# Mutating a nanobody against yeast prephenate dehydrogenase

The target was prephenate dehydrogenase [NADP(+)] (TYR1) from *Saccharomyces cerevisiae*.

Target sequence: KVIGIIGLGDMGLLYANKFTDAGWGVICCDREEYYDELKEKYASAKFELVKNGHLVSRQSDYIIYSVEASNISKIVATYGPSSKVGTIVGGQTSCKLPEIEAFEKYLPKDCDIITVHSLHGPKVNTEGQPLVIINHRSQYPESFEFVNSVMACLKSKQVYLTYEEHDKITADTQAVTHAAFLSMGSAWAKIKIYPWTLGVNKWYGGLENVKVNISLRIYSNKWHVYAGLAITNPSAHQQILQYATSATELFSLMIDNKEQELTDRLLKAKQFVFGKHTGLLLLD

Starting nanobody, numbered sequentially along the chain: EVQLLESGGGEVQPGGSLRLSCAASGFTFSDYEISWYRQAPGKQREWVSTIYSGGSTKYASSVKGRFTISRDNAKNTLYLQMSSLRAEDTAVYYCAKDSGTGWSLGYFDYWGQGTLVTVKP

Co-folded model of the target and the binder:
Amino acid sequence: KVIGIIGLGDMGLLYANKFTDAGWGVICCDREEYYDELKEKYASAKFELVKNGHLVSRQSDYIIYSVEASNISKIVATYGPSSKVGTIVGGQTSCKLPEIEAFEKYLPKDCDIITVHSLHGPKVNTEGQPLVIINHRSQYPESFEFVNSVMACLKSKQVYLTYEEHDKITADTQAVTHAAFLSMGSAWAKIKIYPWTLGVNKWYGGLENVKVNISLRIYSNKWHVYAGLAITNPSAHQQILQYATSATELFSLMIDNKEQELTDRLLKAKQFVFGKHTGLLLLD
Amino acid sequence: EVQLLESGGGEVQPGGSLRLSCAASGFTFSDYEISWYRQAPGKQREWVSTIYSGGSTKYASSVKGRFTISRDNAKNTLYLQMSSLRAEDTAVYYCAKDSGTGWSLGYFDYWGQGTLVTVKP
């Protein structure tokens, strides 16, 4: 069985190396324009580099599209029709609706659709990290077992969701968090305040160091990662709007010098987060 | 924030030499591979050379033997020593952290503004 990877960005490369290290045959491509460059760059790699996604698709039994959500429809439209009969196809995007729509629209109908999302960065050890597996379409009973056997080498914590569940959970947990820290950084830039200016590592305590580190990690991400989390996920739009509205409401209470109402609002939020579940949720 | 700043470009005669520098900040420089790319007028951007975190190097066939990439992790600086320059080496030279996601030239994580190298005919 041969695994195809279309896209050799950070995560595609991580998967290619993990799968070859586990003994799988892996065929990879990226854009044709890069072929000569990548052939030299990866001359000693264990995976096979080929010129384009047609060559990957016609030789692979399992194809992973490791491309961003904003590009997935065009790339699947181009290479999906070259897939073999009964090929398993999936992606790695952080927002699943666009890739599912592209797969359903452009793949041969006899392809199975089983897709994944690693919930960690490409520089992190995969062991123990969450891996979402979405069994969207399995016309062949063995397809799901095969994908699970391939993914086993990552030693990740496997989580099984539908694409709808994934996109809603991602909007709730990742998109809003990113929006909050990106907005904070944007505000700092606009008013030209650098909270990590001289003395950050020497003067700030643990909480400020955590805040600065989270901000730096989020701003170090490729911008198209954020696009997948926020722009292309409709569930995220409503939740990001609520975040912005809540921030504005708290600010209005501050400007209007309504100390008691501000305090009551914050205590109510604290009760919601912790009070209902104090005895059950404080185990960590 | 990640910043990359190229310098050292200029005009040279064929056969001449130049040394380009790329000052990096905003990330742990020693942990990442860093690359040089170049773009001649009217052409696609092309990869020139990469230096890996462990110090090993790779070169495009068009520059192998003439260009030498190096890094100084203490100064967070990447270098490209160019010798035996030819007219076809005329281009804007960029340093880049991570060559991108593979499916978009415009989505490389971090690029400098570039420095122009002109090899006179």

All structures and binding effects described here were predicted by computation, not measured in a laboratory.

## Trial 1: Y107W

Y107W enlarged an aromatic residue in CDR3 of the starting nanobody, which had no reliable placement on the target and thus no assignable contacts. According to the structural model, the mutation left binding equally poor. The variant could not be placed either, and the parent was kept.

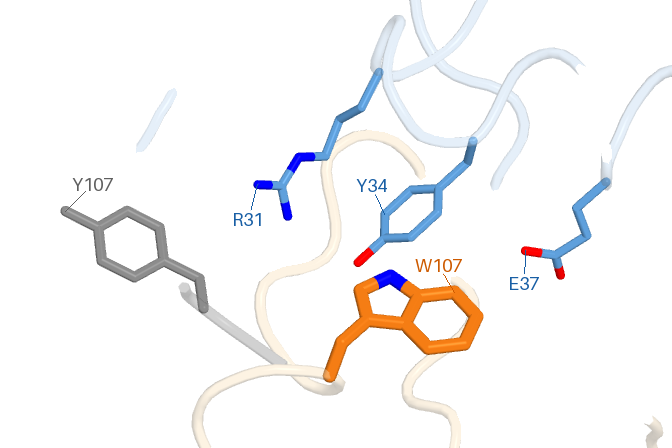
Y107W near target R31, Y34 and E37, with the parent overlaid on the new pose (old side chain gray, new orange, target residues blue). Throughout, dashed lines are the polar contacts of just the one model drawn; a bond that most other predictions lack is treated as absent in the text.

## Trial 2: G106Y

G106Y replaced a CDR3 glycine, likewise without defined contacts, with tyrosine. Relative to the parent, it did not alter the poor predicted association. The added ring alone produced no clear binding mode and was dropped.

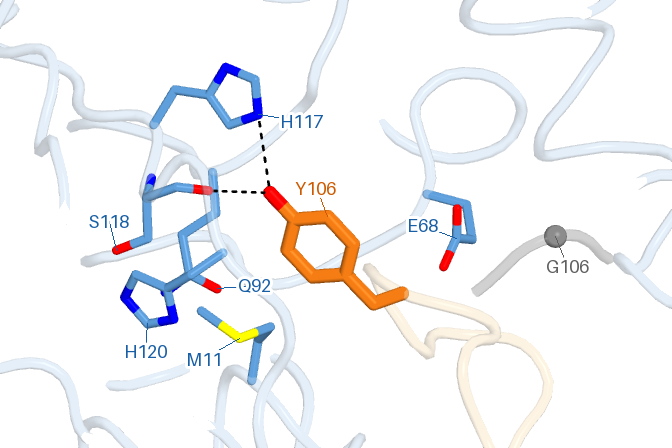
G106Y, with the parent overlaid, near target M11, E68, H117 and H120.

## Trial 3: T101Y and L105D

T101Y and L105D added an aromatic ring and a negative charge to CDR3, where neither old residue had identifiable partners. The variant was predicted to bind far more tightly and became the parent.

A defined interface emerged. Binder Y101 lay against the helical target residues Y34 and L38 and hydrogen-bonded to target E37, while binder D105 grazed target N71. Tyrosine plausibly suited this mixed surface by offering both a nonpolar face and a hydroxyl, although the two mutations were not tested separately.

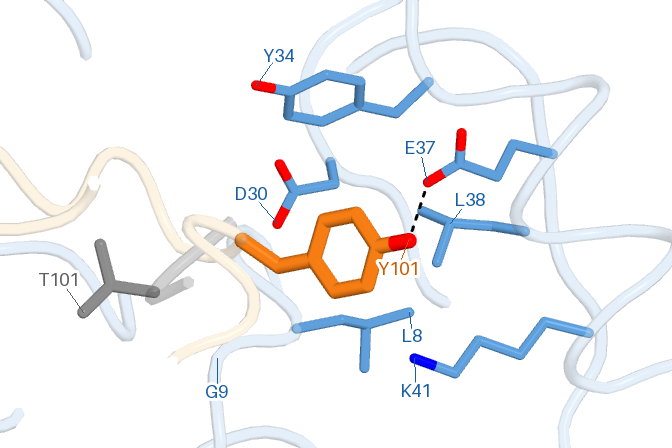
T101Y among target Y34, E37, L38 and K41.

## Trial 4: S99K, D105R and F108E

S99K, D105R and F108E redistributed charge across CDR3. Binder D105 had grazed target N71, whereas S99 and F108 had no persistent partners. The predicted effect on binding was strongly unfavorable, and the parent stayed.

The variant had no dependable pose. Reversing the charge at 105 or losing a phenylalanine that supported the loop could have been responsible.

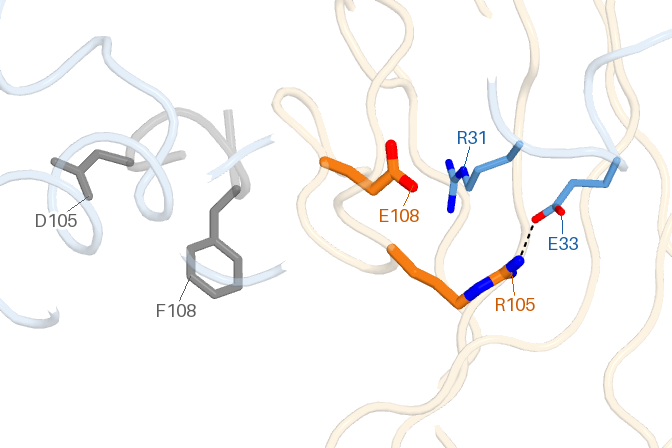
D105R and F108E, with the parent overlaid, near target R31 and E33.

## Trial 5: G102P, D105R and F108E

D105R and F108E were next combined with G102P, at a CDR3 glycine whose backbone hydrogen-bonded to target D30. According to the structural model, binding decreased sharply, so the mutations were discarded.

No convincing complex remained. Proline restricts the backbone and lacks an amide hydrogen, so it may have broken that bond, but the other two mutations could also explain the loss.

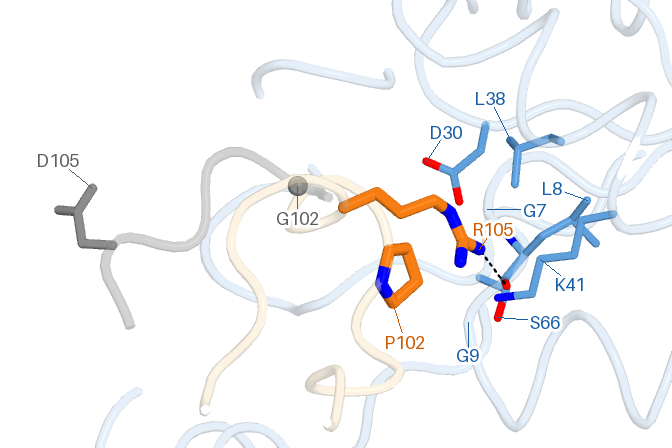
D105R and G102P, with the parent overlaid, near target L8, D30 and S66.

## Trial 6: D105Y, Y107S and F108E

D105Y replaced the CDR3 aspartate beside target N71, while Y107S and F108E removed two rings without stable target contacts. Relative to the parent, the set greatly weakened the predicted association and was not kept.

The binding mode again became uncertain. The removed rings may have helped shape the loop, though the aspartate was lost too.

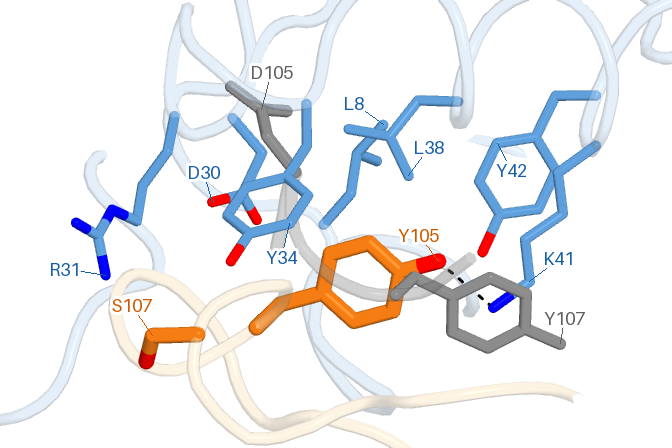
D105Y and Y107S, with the parent overlaid, near target D30, Y34 and K41.

## Trial 7: Y101P, D105Y and F108S

Y101P removed the CDR3 ring that engaged target Y34, E37 and L38. It came with D105Y, beside target N71, and F108S, at a noncontacting position. The variant was predicted to bind far less tightly, and the parent was retained.

The nanobody could not be placed reliably. Proline could not reproduce tyrosine's packing or hydrogen bond, a plausible but unisolated cause.

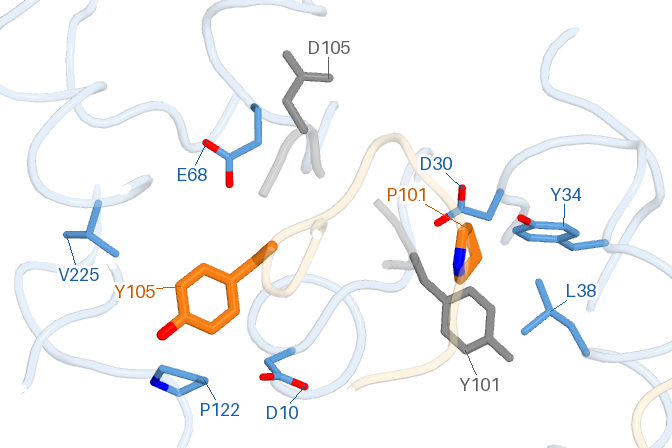
Y101P and D105Y with target D30, Y34, L38 and E68.

## Trial 8: S53D, S56D, K58Y, S104R and G106Y

CDR2 received S53D, S56D and K58Y, and CDR3 received S104R and G106Y. Binder S53 and S56 had lacked lasting contacts, and K58 had hydrogen-bonded to the backbone of target K41. Binder S104 had brushed target E68 and K222, and G106 had brushed target K222 and H224. The computed effect on binding was favorable, and all five were carried forward.

Binder D53 formed a salt bridge with target K123, Y58 rested on target K41, and Y106 on target H224. Binder R104 lightly met target D10, R31 and E68, while D56 stayed free. Together, the gains apparently outweighed a lost salt bridge between binder D98 and target K222. G106Y, ineffective in trial 2, may have needed an established interface, if it contributed here.

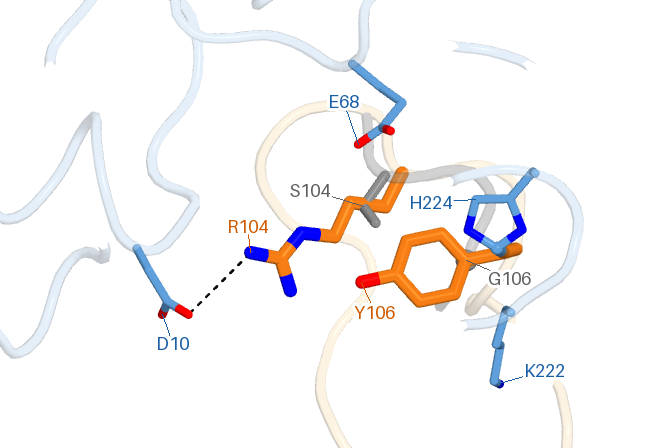
S104R and G106Y with target D10, E68, K222 and H224.

## Trial 9: D56S, R104S and Y107W

D56S in CDR2 and Y107W in CDR3 altered noncontacting residues, while R104S removed the arginine near target D10, R31 and E68. According to the structural model, binding decreased, and the parent stayed.

Binder S104 skimmed target R31, E68 and H224, and W107 skimmed target Y34. Binder D98 regained its bridge to target K222, and binder D31 made a backbone hydrogen bond to target K123. These gains did not explain the decline; losing a positive charge near acidic target residues might.

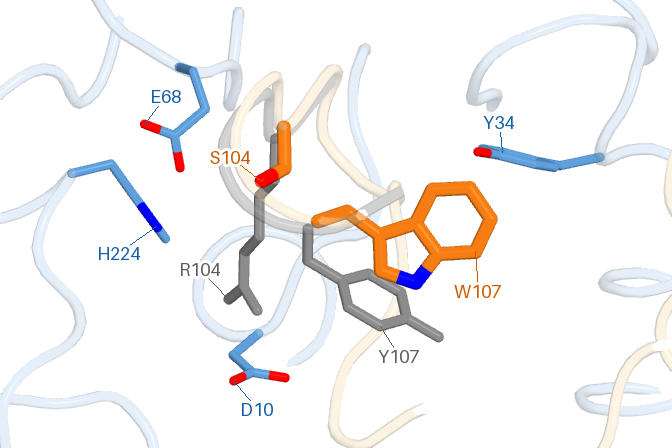
R104S and Y107W with target D10, Y34, E68 and H224.

## Trial 10: S35H and D53E

S35H enlarged a noncontacting CDR1 residue, and D53E lengthened the CDR2 acid paired with target K123. Relative to the parent, the pair strengthened the predicted association and was adopted.

Binder H35 only grazed target K41, and E53 kept just a faint contact with target K123. Elsewhere, binder R45 gained packing against target Y34, and binder Y106 against target W223. The benefit may therefore have come from a resettling of the wider interface.

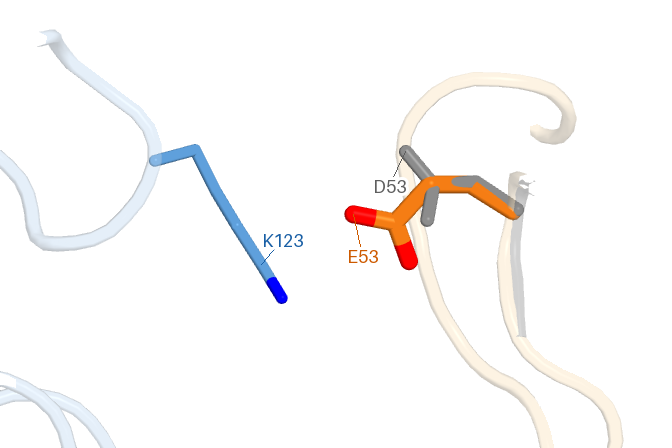
D53E, with the parent overlaid, beside target K123.

## Trial 11: H35S and D105S

H35S removed the CDR1 histidine near target K41. D105S shortened the CDR3 aspartate, which in this parent hydrogen-bonded to target S70 and N71. The variant was predicted to bind much less tightly and was set aside.

Binder S105 bonded only to target N71, and S35 had no stable partner. Binder E33 switched its salt bridge from target K123 to K41, and binder Y37 lost its hydrogen bond to target E37. Either mutation could have driven this rearrangement.

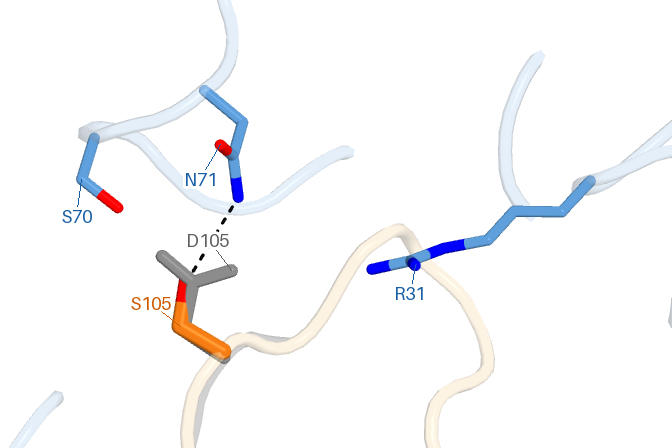
D105S with target R31, S70 and N71.

## Trial 12: R104E

R104E reversed the charge of the CDR3 arginine, which by now formed a salt bridge with E68 in a target loop. Its predicted effect on binding was strongly unfavorable, and the arginine was kept.

No trustworthy pose survived this single mutation. Glutamate probably replaced attraction to target E68 with repulsion, consistent with the milder decline of the variant carrying a neutral serine in trial 9.

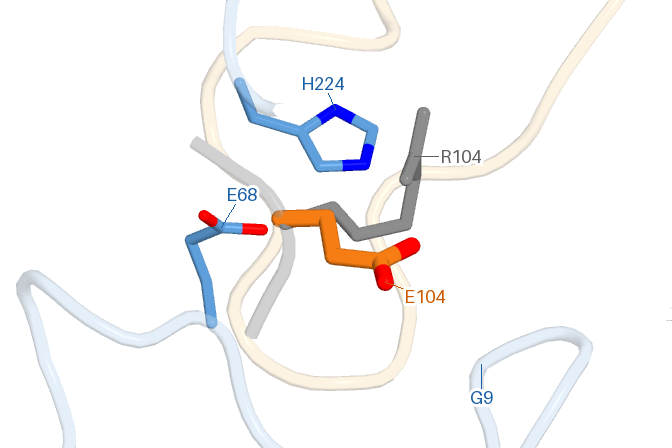
R104E with target G9, E68 and H224.

## Trial 13: Y58K, R104S and Y106G

Y58K, R104S and Y106G restored three starting residues. Binder Y58 no longer had a steady partner, but R104 paired with target E68, and Y106 lay against target W223 and H224. According to the structural model, binding decreased greatly, so the parent remained.

Binder K58 hydrogen-bonded to target S44, S104 made a backbone hydrogen bond to target R31, and G106 had no lasting contact. Binder R45 lost its hold on target Y34 and E37, and W103 its packing on target N71. New salt bridges to target R217 and K222 apparently could not compensate.

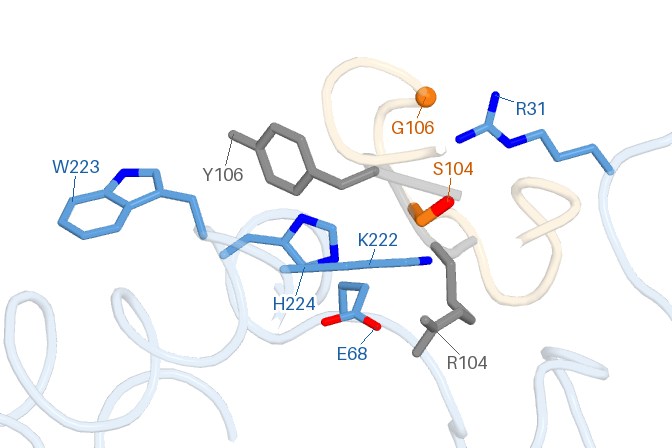
R104S and Y106G with target R31, E68, W223 and H224.

## Trial 14: D105S

D105S alone replaced the CDR3 aspartate bonded to target S70 and N71. Relative to the parent, it greatly weakened the predicted association and was rejected.

The variant lacked a reliable pose even with binder H35 present. Serine, shorter and uncharged, probably could not hold both helical partners as the carboxylate had.

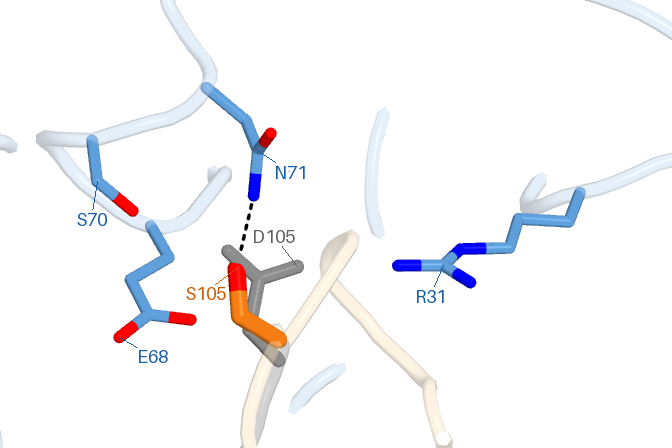
D105S with target R31, E68, S70 and N71.

## What the predictions favored

The best design came from trial 10 and was predicted to bind far better than the start. It carried S35H, S53E, S56D, K58Y, T101Y, S104R, L105D and G106Y.

Final sequence: EVQLLESGGGEVQPGGSLRLSCAASGFTFSDYEIHWYRQAPGKQREWVSTIYEGGDTYYASSVKGRFTISRDNAKNTLYLQMSSLRAEDTAVYYCAKDSGYGWRDYYFDYWGQGTLVTVKP

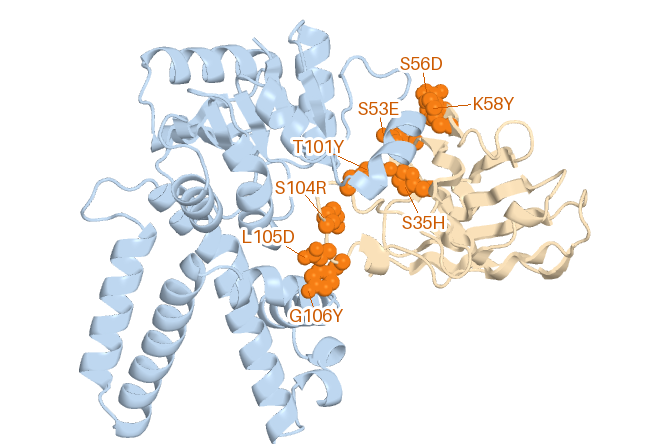
The final complex, with the target pale blue, the binder pale orange and side chains differing from the start as orange spheres.

The predictions favored an interface centered on CDR3. Single mutations gave the clearest support to a positive side chain at binder 104, facing target E68, and an aspartate at 105, bonding to target S70 and N71. Combined mutations supported tyrosine at binder 101, against target Y34, E37 and L38, and an aromatic ring at 106, against target W223 and H224.

Unchanged residues also carried the modelled interface. The backbone of binder G102 bonded to target D30 and E68, and the large ring of W103 nestled against target I6, V67, I75 and Y79. Binder E33 paired with target K123, while framework Y37, R45, W47 and S61 engaged the target's helical surface from Y34 to K41.

The predictions disfavored glutamate at binder 104 and serine at 105. Proline at 101 or 102 and polar replacements for F108 also appeared best avoided, though these were only tested alongside the loss of D105.